# One nanobody, one WD-repeat target: learning from mutations

The target is a WD domain, G-beta repeat protein from Chromadorea.

Target sequence: MNILRKQVIVGTVRGRVLFYSVSGGELMAEVCAHARAVTCISVAPESAYVLTGSEDGRFIVYKLHTRKPQAYQLDLTFKKSVLNKVEYRFSDELPNCAIMGAQFTNGRGSNIAVACFDHNAIYGYRIVKKASV

Starting binder, a nanobody numbered straight through from its first residue: EVQLQASGGGLVQAGGSLRLSCAASGSTKGIQDMAWYRQSPGKERELVAKSSIYGTFYADSVKGRFTISNDAAKNTVDLQMNSLKPEDTAVYYCNAQKALGDDDYYIIKFVWGQGTQVTVSS

Modelled complex:
């Protein structure tokens, strides 16, 4: 069970990722993320990043936004009743891989480790945001 | 996907030599660096030698004794280890890095190979 920004994040065997409010248990978001079972979830509290991995060989990184008065906001268009929303950030697909483990290895969510079923290798990712002009 | 095959480990007497070889296969386009690391029991994995598009780098403990060589056409990296000492005993790991990314992000993908045991007896 993974908690980030007062939401519980749940992956299903059908490849959906569900975000529930901790306080009321209300479904805040549902993402049709993966073609197969979600096998792993990791959170990076400093960035509000979420990582999901799946038997479909894909992992996906999302940002969980909040709507606080002082919070910096980049999203222009979603007007839903929920205070938070989920934004796609990055993904990769590893051919012939059923991901059995994926996690952020730091609190910022810039380093990821991925393990595939029946592979004799660990795959790592370092994500660096390109500098703005 | 990139896969790494390491070979050449074994048992050798102090003062002897071994040659490790690591071949990358699969989606090898974009590999920038190939390197050898080692890990002794109870210690953290350490860089031994790296062949990079920016040059060749060696740990101080192996300079003058170890030589890394790269064949970019075959995507292989070899580590020639001469004048071996008991403290060189470790599991040696091959590593490759490749760049990915889009307009907003620079992504570095790492692949670690299986380890190969090197044991140096006195």
């Amino acid at each position: 069970m993974n908690i980030l920004r007062k939401q519980v994040i749940v992956g299903t065997v059908r490849g959906r990722v569900l975000f529930y409010s901790v306080s009321g248990g209300e479904l805040m978001a549902e993402v049709c993320a993966h073609a197969r079972a979600v096998t792993c979830i990791s959170v990076a509290p400093e960035s509000a990043y979420v990582l999901t991995g799946s038997e479909d060989g894909r992992f996906i990184v999302y940002k969980l936004h909040t709507r606080k008065p002082q919070a910096y906001q980049l999203d222009l268009t979603f007007k839903k009743s929920v205070l938070n929303k989920v934004e796609y950030r990055f993904s990769d697909e590893l051919p012939n891989c059923a991901i059995m483990g994926a996690q952020f290895t730091n609190g910022r969510g810039s380093n990821i480790a991925v393990a595939c079923f029946d592979h004799n290798a660990i795959y790592g990712y370092r994500i660096v945001k390109k500098a703005s002009v | 996907e990139v896969q790494l095959q390491a070979s050449g480990g074994g048992l050798v007497q102090a003062g002897g030599s071994l040659r490790l070889s690591c071949a990358a296969s699969g989606s090898t386009k974009g590999i920038q660096d190939m390197a050898w690391y080692r890990q002794s029991p109870g210690k953290e994995r350490e860089l031994v030698a790296k062949s990079s598009i920016y040059g060749t780098f060696y740990a101080d403990s192996v300079k003058g004794r170890f030589t890394i060589s790269n064949d970019a056409a075959k995507n292989t990296v070899d580590l020639q280890m001469n004048s071996l000492k008991p403290e060189d005993t470790a599991v040696y790991y091959c590593n490759a890095q490749k760049a990915l990314g889009d307009d907003d992000y620079y992504i570095i993908k790492f692949v670690w190979g299986q380890g190969t045991q090197v044991t140096v007896s006195s």

Every structure and every outcome below comes from a model's prediction, not from an experiment.

## 1. I107Q with F110R

Weaker or stronger: the binder with I107Q and F110R? Weaker, the model predicts. Both positions lie in CDR3, the nanobody's third variable loop. I107Q trades a greasy side chain for a polar one, and F110R trades an aromatic ring for a long, positively charged chain. The model can't settle on a pose for either version, so there are no contacts to explain the drop. Losing two hydrophobic side chains at once may be part of it, but the pair can't say which loss matters more. The starting design remains the current lead.

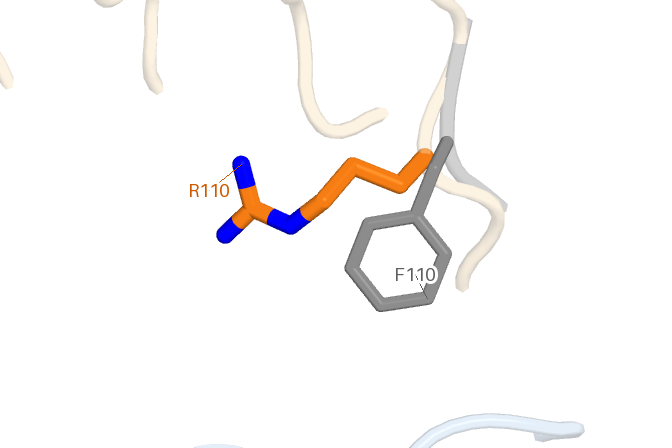
Close-up of F110R, with the old binder laid onto the new pose, the old side chain in gray and the new one in orange; target residues would be blue, but none is close enough to be drawn. Each close-up shows one of several predicted models, with close polar atoms joined by dashes; only those that persist from model to model count as bonds in the text.

## 2. D104Y with F110N

In terms of binding, is the D104Y and F110N mutant an improvement or a regression over the current lead? A regression, by prediction. Here a CDR3 acid becomes an aromatic residue at 104, while the ring at 110 gives way to a small polar side chain. The poses are again too uncertain to supply contacts, before or after. Replacing F110 with something small and polar plausibly hurts, though D104Y may share the blame. Neither mutation is kept.

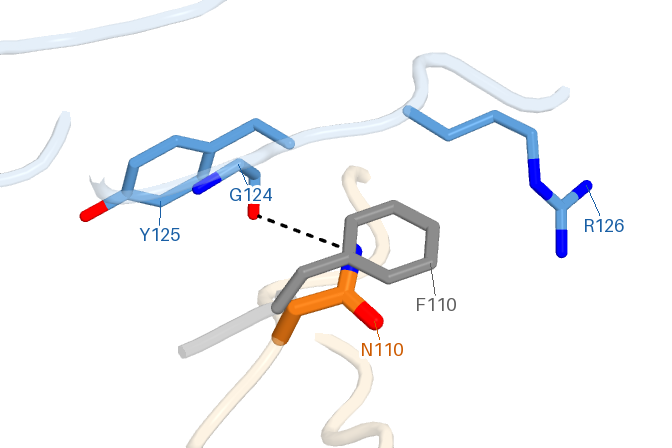
Close-up of F110N near G124, Y125 and R126 of the target.

## 3. F110L

Does F110L make this nanobody a weaker binder of the target? Yes, weaker, according to the model. This mutant changes position 110 alone, so the predicted loss belongs to that mutation. Leucine is still hydrophobic but has no aromatic ring, which suggests that greasiness by itself isn't enough here. That remains an inference, because the model has no dependable pose for either version. F110 stays.

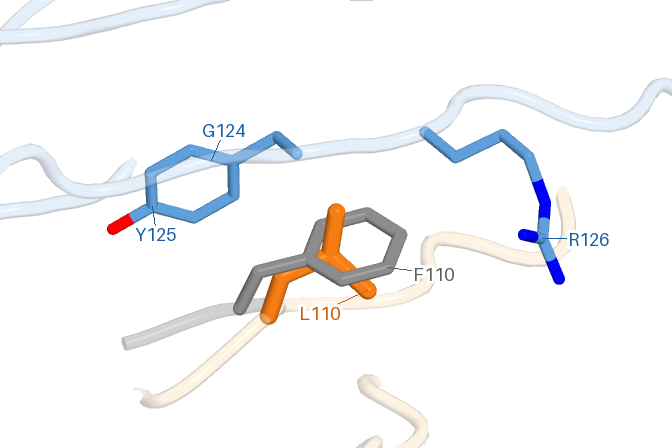
Close-up of F110L near G124, Y125 and R126 of the target.

## 4. D103S

If you tried D103S in the binder, what outcome for binding would you anticipate? Essentially no change, says the prediction. D103 sits in the middle of CDR3, within a run of three acids, and serine removes its negative charge while staying polar. With no reliable placement of this residue in either version, the contacts can't tell us why the swap is tolerated. Perhaps the charge at 103 does little that its acidic neighbors don't also do. The mutation isn't carried forward, and D103 stays.

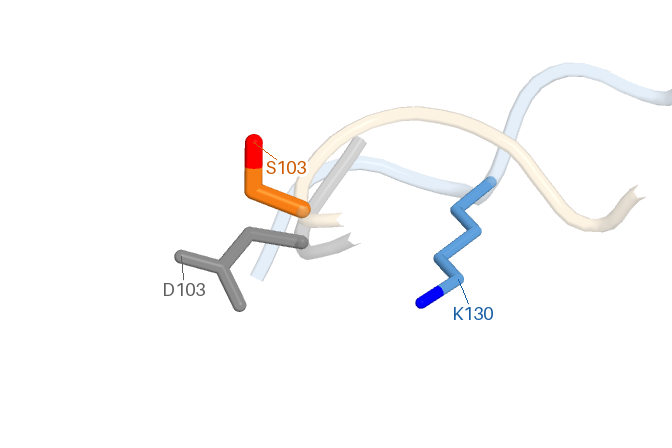
Close-up of D103S near K130 of the target.

## 5. F110Q

I'm deciding whether to order the F110Q mutant of this binder. Does it bind the target better or worse than the current lead? Worse; predicted binding drops. Glutamine is polar and flexible where phenylalanine is flat and greasy. As a single mutation, it can be read directly: position 110 seems to want its aromatic ring, in line with the loss from leucine. No trustworthy contacts are available to confirm that reading. F110 stays once more.

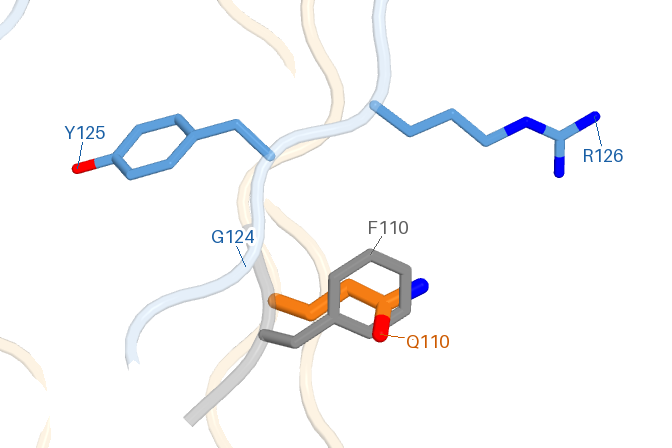
Close-up of F110Q near G124, Y125 and R126 of the target.

## 6. V111N

Weaker or stronger: the binder with V111N? Weaker, in the model's ranking. V111 is next to F110, toward the end of CDR3. Asparagine is close to valine in size but polar, so the likeliest culprit is the lost hydrophobic character. Still, the model offers no firm pose before or after the change, and the contacts leave the result unexplained. V111 is retained.

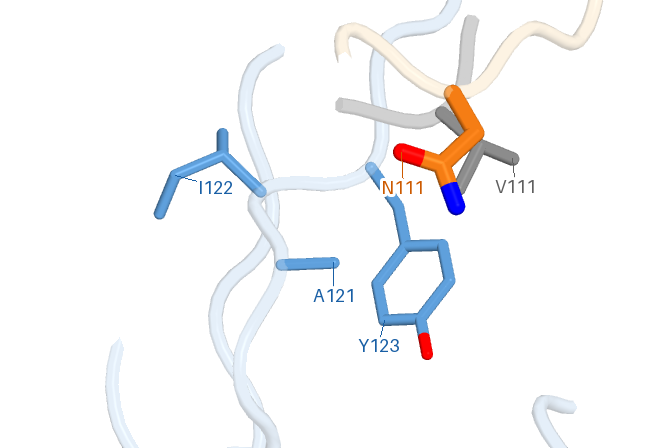
Close-up of V111N near A121, I122 and Y123 of the target.

## 7. Y105F with Y106E

Is the Y105F and Y106E mutant an improvement or a regression over the current lead? A large improvement, by prediction. Y105F only strips a hydroxyl from a CDR3 ring, while Y106E replaces the neighboring ring with an acid.

Neither tyrosine had a confident placement. Now F105 rests against the target's R89, I127, V128 and K129, and E106 pairs backbone to backbone with V128 while its side chain lies against K130. An acid beside a lysine is a sensible match of charges, but the two mutations arrive together and can't be credited separately. Both are carried forward, and this mutant becomes the current lead.

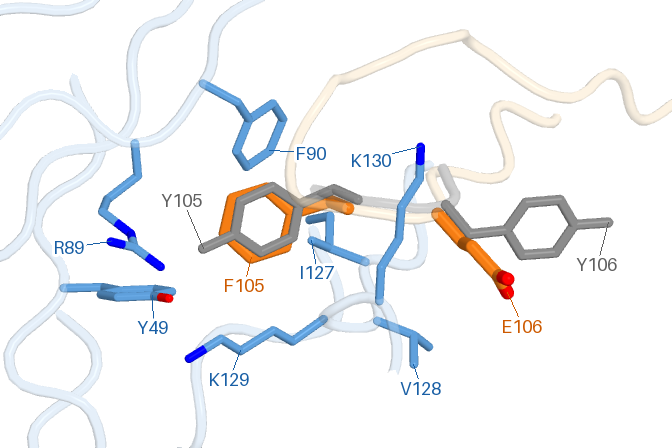
Close-up of Y105F and Y106E near Y49, R89, F90, I127, V128, K129 and K130 of the target.

## 8. V111L

Does V111L make this binder a weaker binder of the target? Yes, and far weaker in the prediction. In the current lead, V111 nestles against the target's Y123. Leucine is just as hydrophobic and only slightly larger, yet the model loses its confident pose. One possible reading is that this spot has little room to spare. Since asparagine also fared worse here, valine looks like a close fit in both size and polarity. V111 stays.

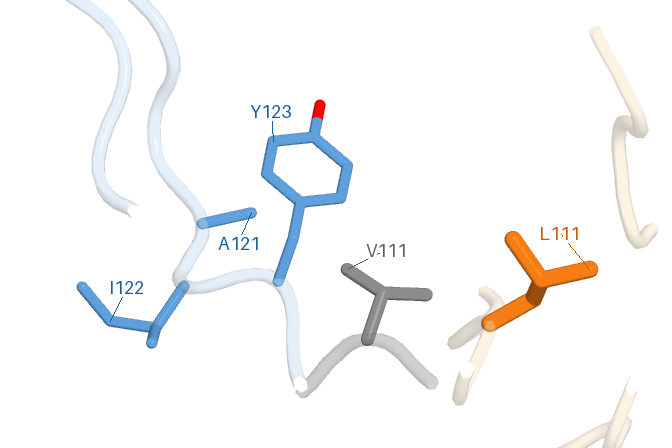
Close-up of V111L near A121, I122 and Y123 of the target.

## 9. D104Y with F105W

If you tried D104Y and F105W together, what would you anticipate? A decline, the model says. In the current lead, D104 forms a salt bridge with the target's K80 and a backbone pairing with K130. Y104 keeps the pairing but can't form the salt bridge.

At 105, tryptophan holds all of phenylalanine's packing partners and even adds a side-chain hydrogen bond to the backbone of R89. Elsewhere, the binder's L100 lets go of Y125. The lost charge pairing is a plausible cost, but this double mutant can't isolate it. D104 and F105 remain.

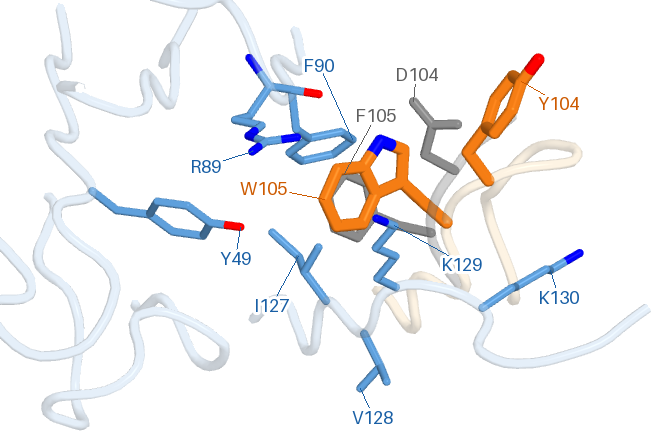
Close-up of F105W and D104Y near Y49, R89, F90, I127, V128, K129 and K130 of the target.

## 10. E106F with F110P

I'm deciding whether to order the E106F and F110P mutant. Better or worse than the current lead? Much worse; predicted binding falls sharply. E106 was pairing with V128 through its backbone and lying against K130. F110 was pairing with G124, also backbone to backbone, and packing on G124 and Y125. With both replaced, neither residue has a confident placement. Proline lacks the backbone N–H of other residues, so it may disrupt the pairing at 110, although E106F could contribute just as much. Both mutations are dropped.

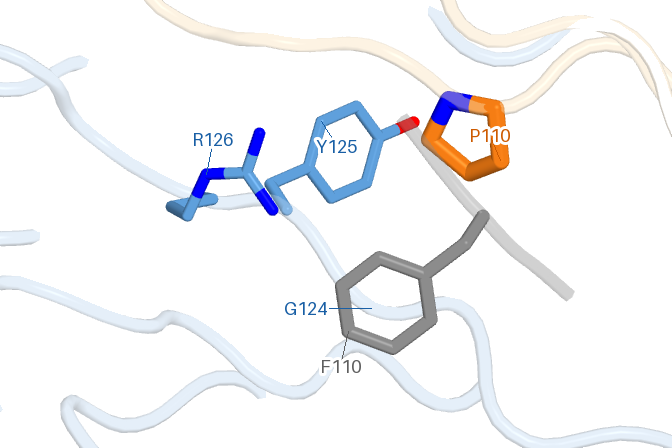
Close-up of F110P near G124, Y125 and R126 of the target.

## 11. L100Q

Weaker or stronger: the binder with L100Q? Far weaker, by prediction. L100, in the first half of CDR3, packs on the target's D92 and Y125 in the current lead. Glutamine is polar, and the model no longer finds a confident pose. With only one mutation in play, the result points to a need for a hydrophobic side chain here, probably to cover the ring of Y125. L100 stays.

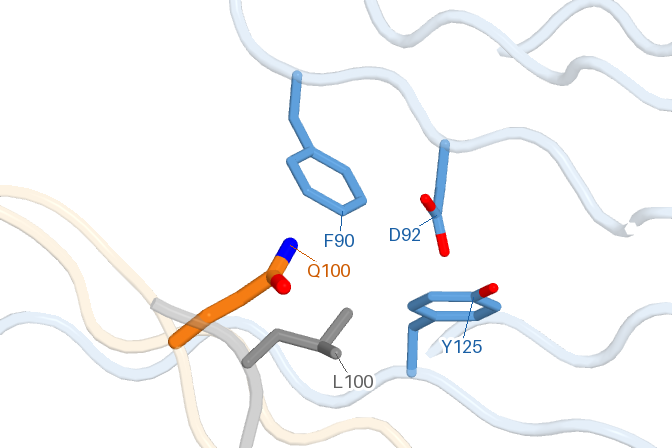
Close-up of L100Q near F90, D92 and Y125 of the target.

## 12. F105R with E106D

Is the F105R and E106D mutant an improvement or a regression over the current lead? A regression, the model predicts. F105 was packing on R89, I127, V128 and K129. R105 keeps only I127 from that set, and although its side chain bonds to the backbone of R89, its positive charge sits close to R89's own.

D106 holds on to E106's contacts and gains a salt bridge with K130, while D104 loses its backbone pairing with K130. Like charges meeting at R89 are a likely part of the problem, though the paired mutations leave this unproven. F105 and E106 remain.

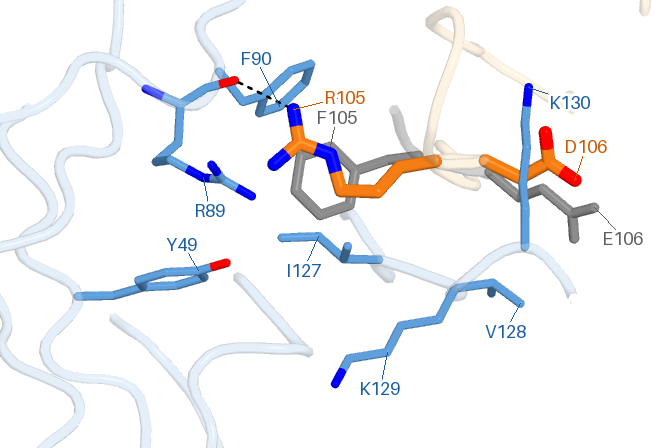
Close-up of F105R and E106D near Y49, R89, F90, I127, V128, K129 and K130 of the target.

## 13. I108T

Does I108T make this binder a weaker binder of the target? No, a stronger one, by prediction. I108 is in CDR3 and pairs backbone to backbone with the target's R126. T108 keeps that pairing, and its side chain now packs on R126 as well. Threonine is smaller and more polar than isoleucine, which may suit a charged, partly exposed neighbor better. The mutation stands alone, so the predicted gain is its own. I108T is carried forward into the new current lead.

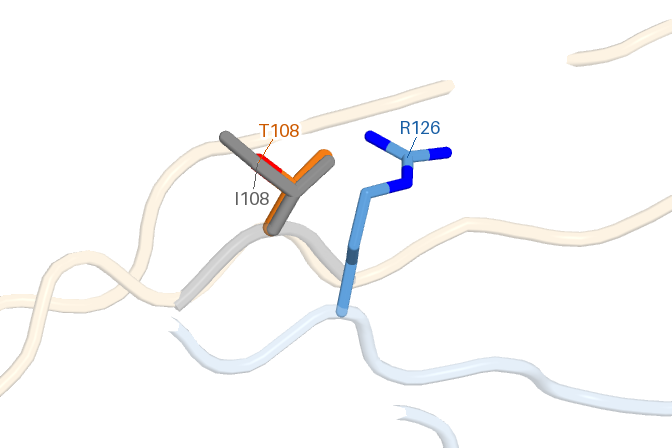
Close-up of I108T near R126 of the target.

## 14. T28I with F110Y

What would you anticipate from T28I and F110Y together? Essentially no change in predicted binding. Residue 28, in CDR1, has no steady contact with the target in either form. Y110 keeps its backbone pairing with G124 and its packing on G124 and Y125, but gives up R126. Elsewhere, the binder's E1 gains packing on P95, while K109 loses a hydrogen bond to Y125. Tyrosine preserves the aromatic ring, which may be why 110 tolerates it. Neither mutation is adopted.

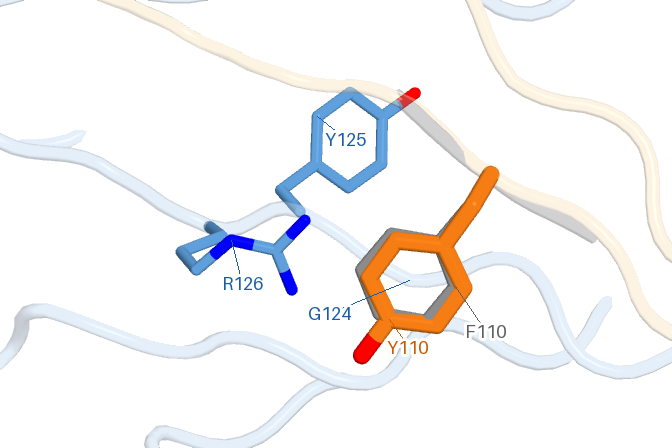
Close-up of F110Y near G124, Y125 and R126 of the target.

## 15. Q97E with G101D

I'm deciding whether to order the Q97E and G101D mutant. Better or worse than the current lead? Better; predicted binding improves. At the start of CDR3, Q97 made only slight contact with the target's R126, whereas E97 forms a salt bridge with it. Residue 101 has no steady target contact before or after. Opposite charges meeting at R126 offer a natural explanation, but G101D comes along too, so its share is unknown. Both mutations are carried forward.

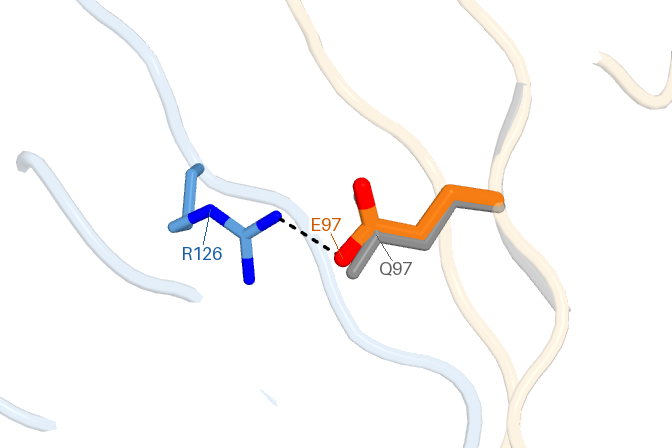
Close-up of Q97E near R126 of the target.

## The final design

The overall best carries Y105F, Y106E, I108T, Q97E and G101D. It is predicted to bind far better than the starting design, with moderate confidence in its interface.

Final binder sequence: EVQLQASGGGLVQAGGSLRLSCAASGSTKGIQDMAWYRQSPGKERELVAKSSIYGTFYADSVKGRFTISNDAAKNTVDLQMNSLKPEDTAVYYCNAEKALDDDDFEITKFVWGQGTQVTVSS

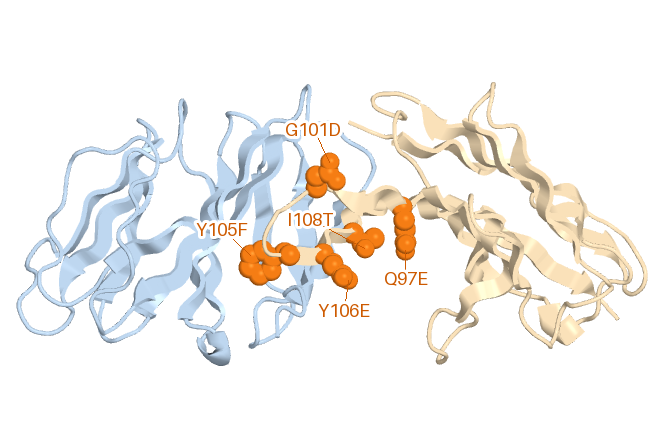
The whole final complex, with the target in pale blue, the binder in pale orange and the side chains that differ from the start as orange spheres.

## What this target wants from a binder

The predictions favor a CDR3 that pairs its backbone with the target's 124–130 stretch and puts hydrophobic side chains between those pairings. At 110 they favor an aromatic ring: leucine and glutamine each lose ground alone, while tyrosine holds level alongside T28I. L100 should stay hydrophobic against Y125, and V111 should stay valine, since both a polar and a slightly larger replacement do worse. At 105, phenylalanine is the best choice seen, though tryptophan and arginine were tried only with partners.

Charge is the other theme. The target shows R89, R126, K129 and K130 here, so acids at 97, 104 and 106 look well placed, although no single mutation proves it. Threonine at 108, beside R126, is supported on its own. Adding positive charge at 105 or 110 looks unwise, but both arginines came with a second mutation. K109 shows that the rule is local: in the final model it forms a salt bridge with the target's D92.

The model favors avoiding polar replacements at 100, 110 and 111, and treating proline at 110 with caution. Position 103 appears forgiving, at least in the starting design.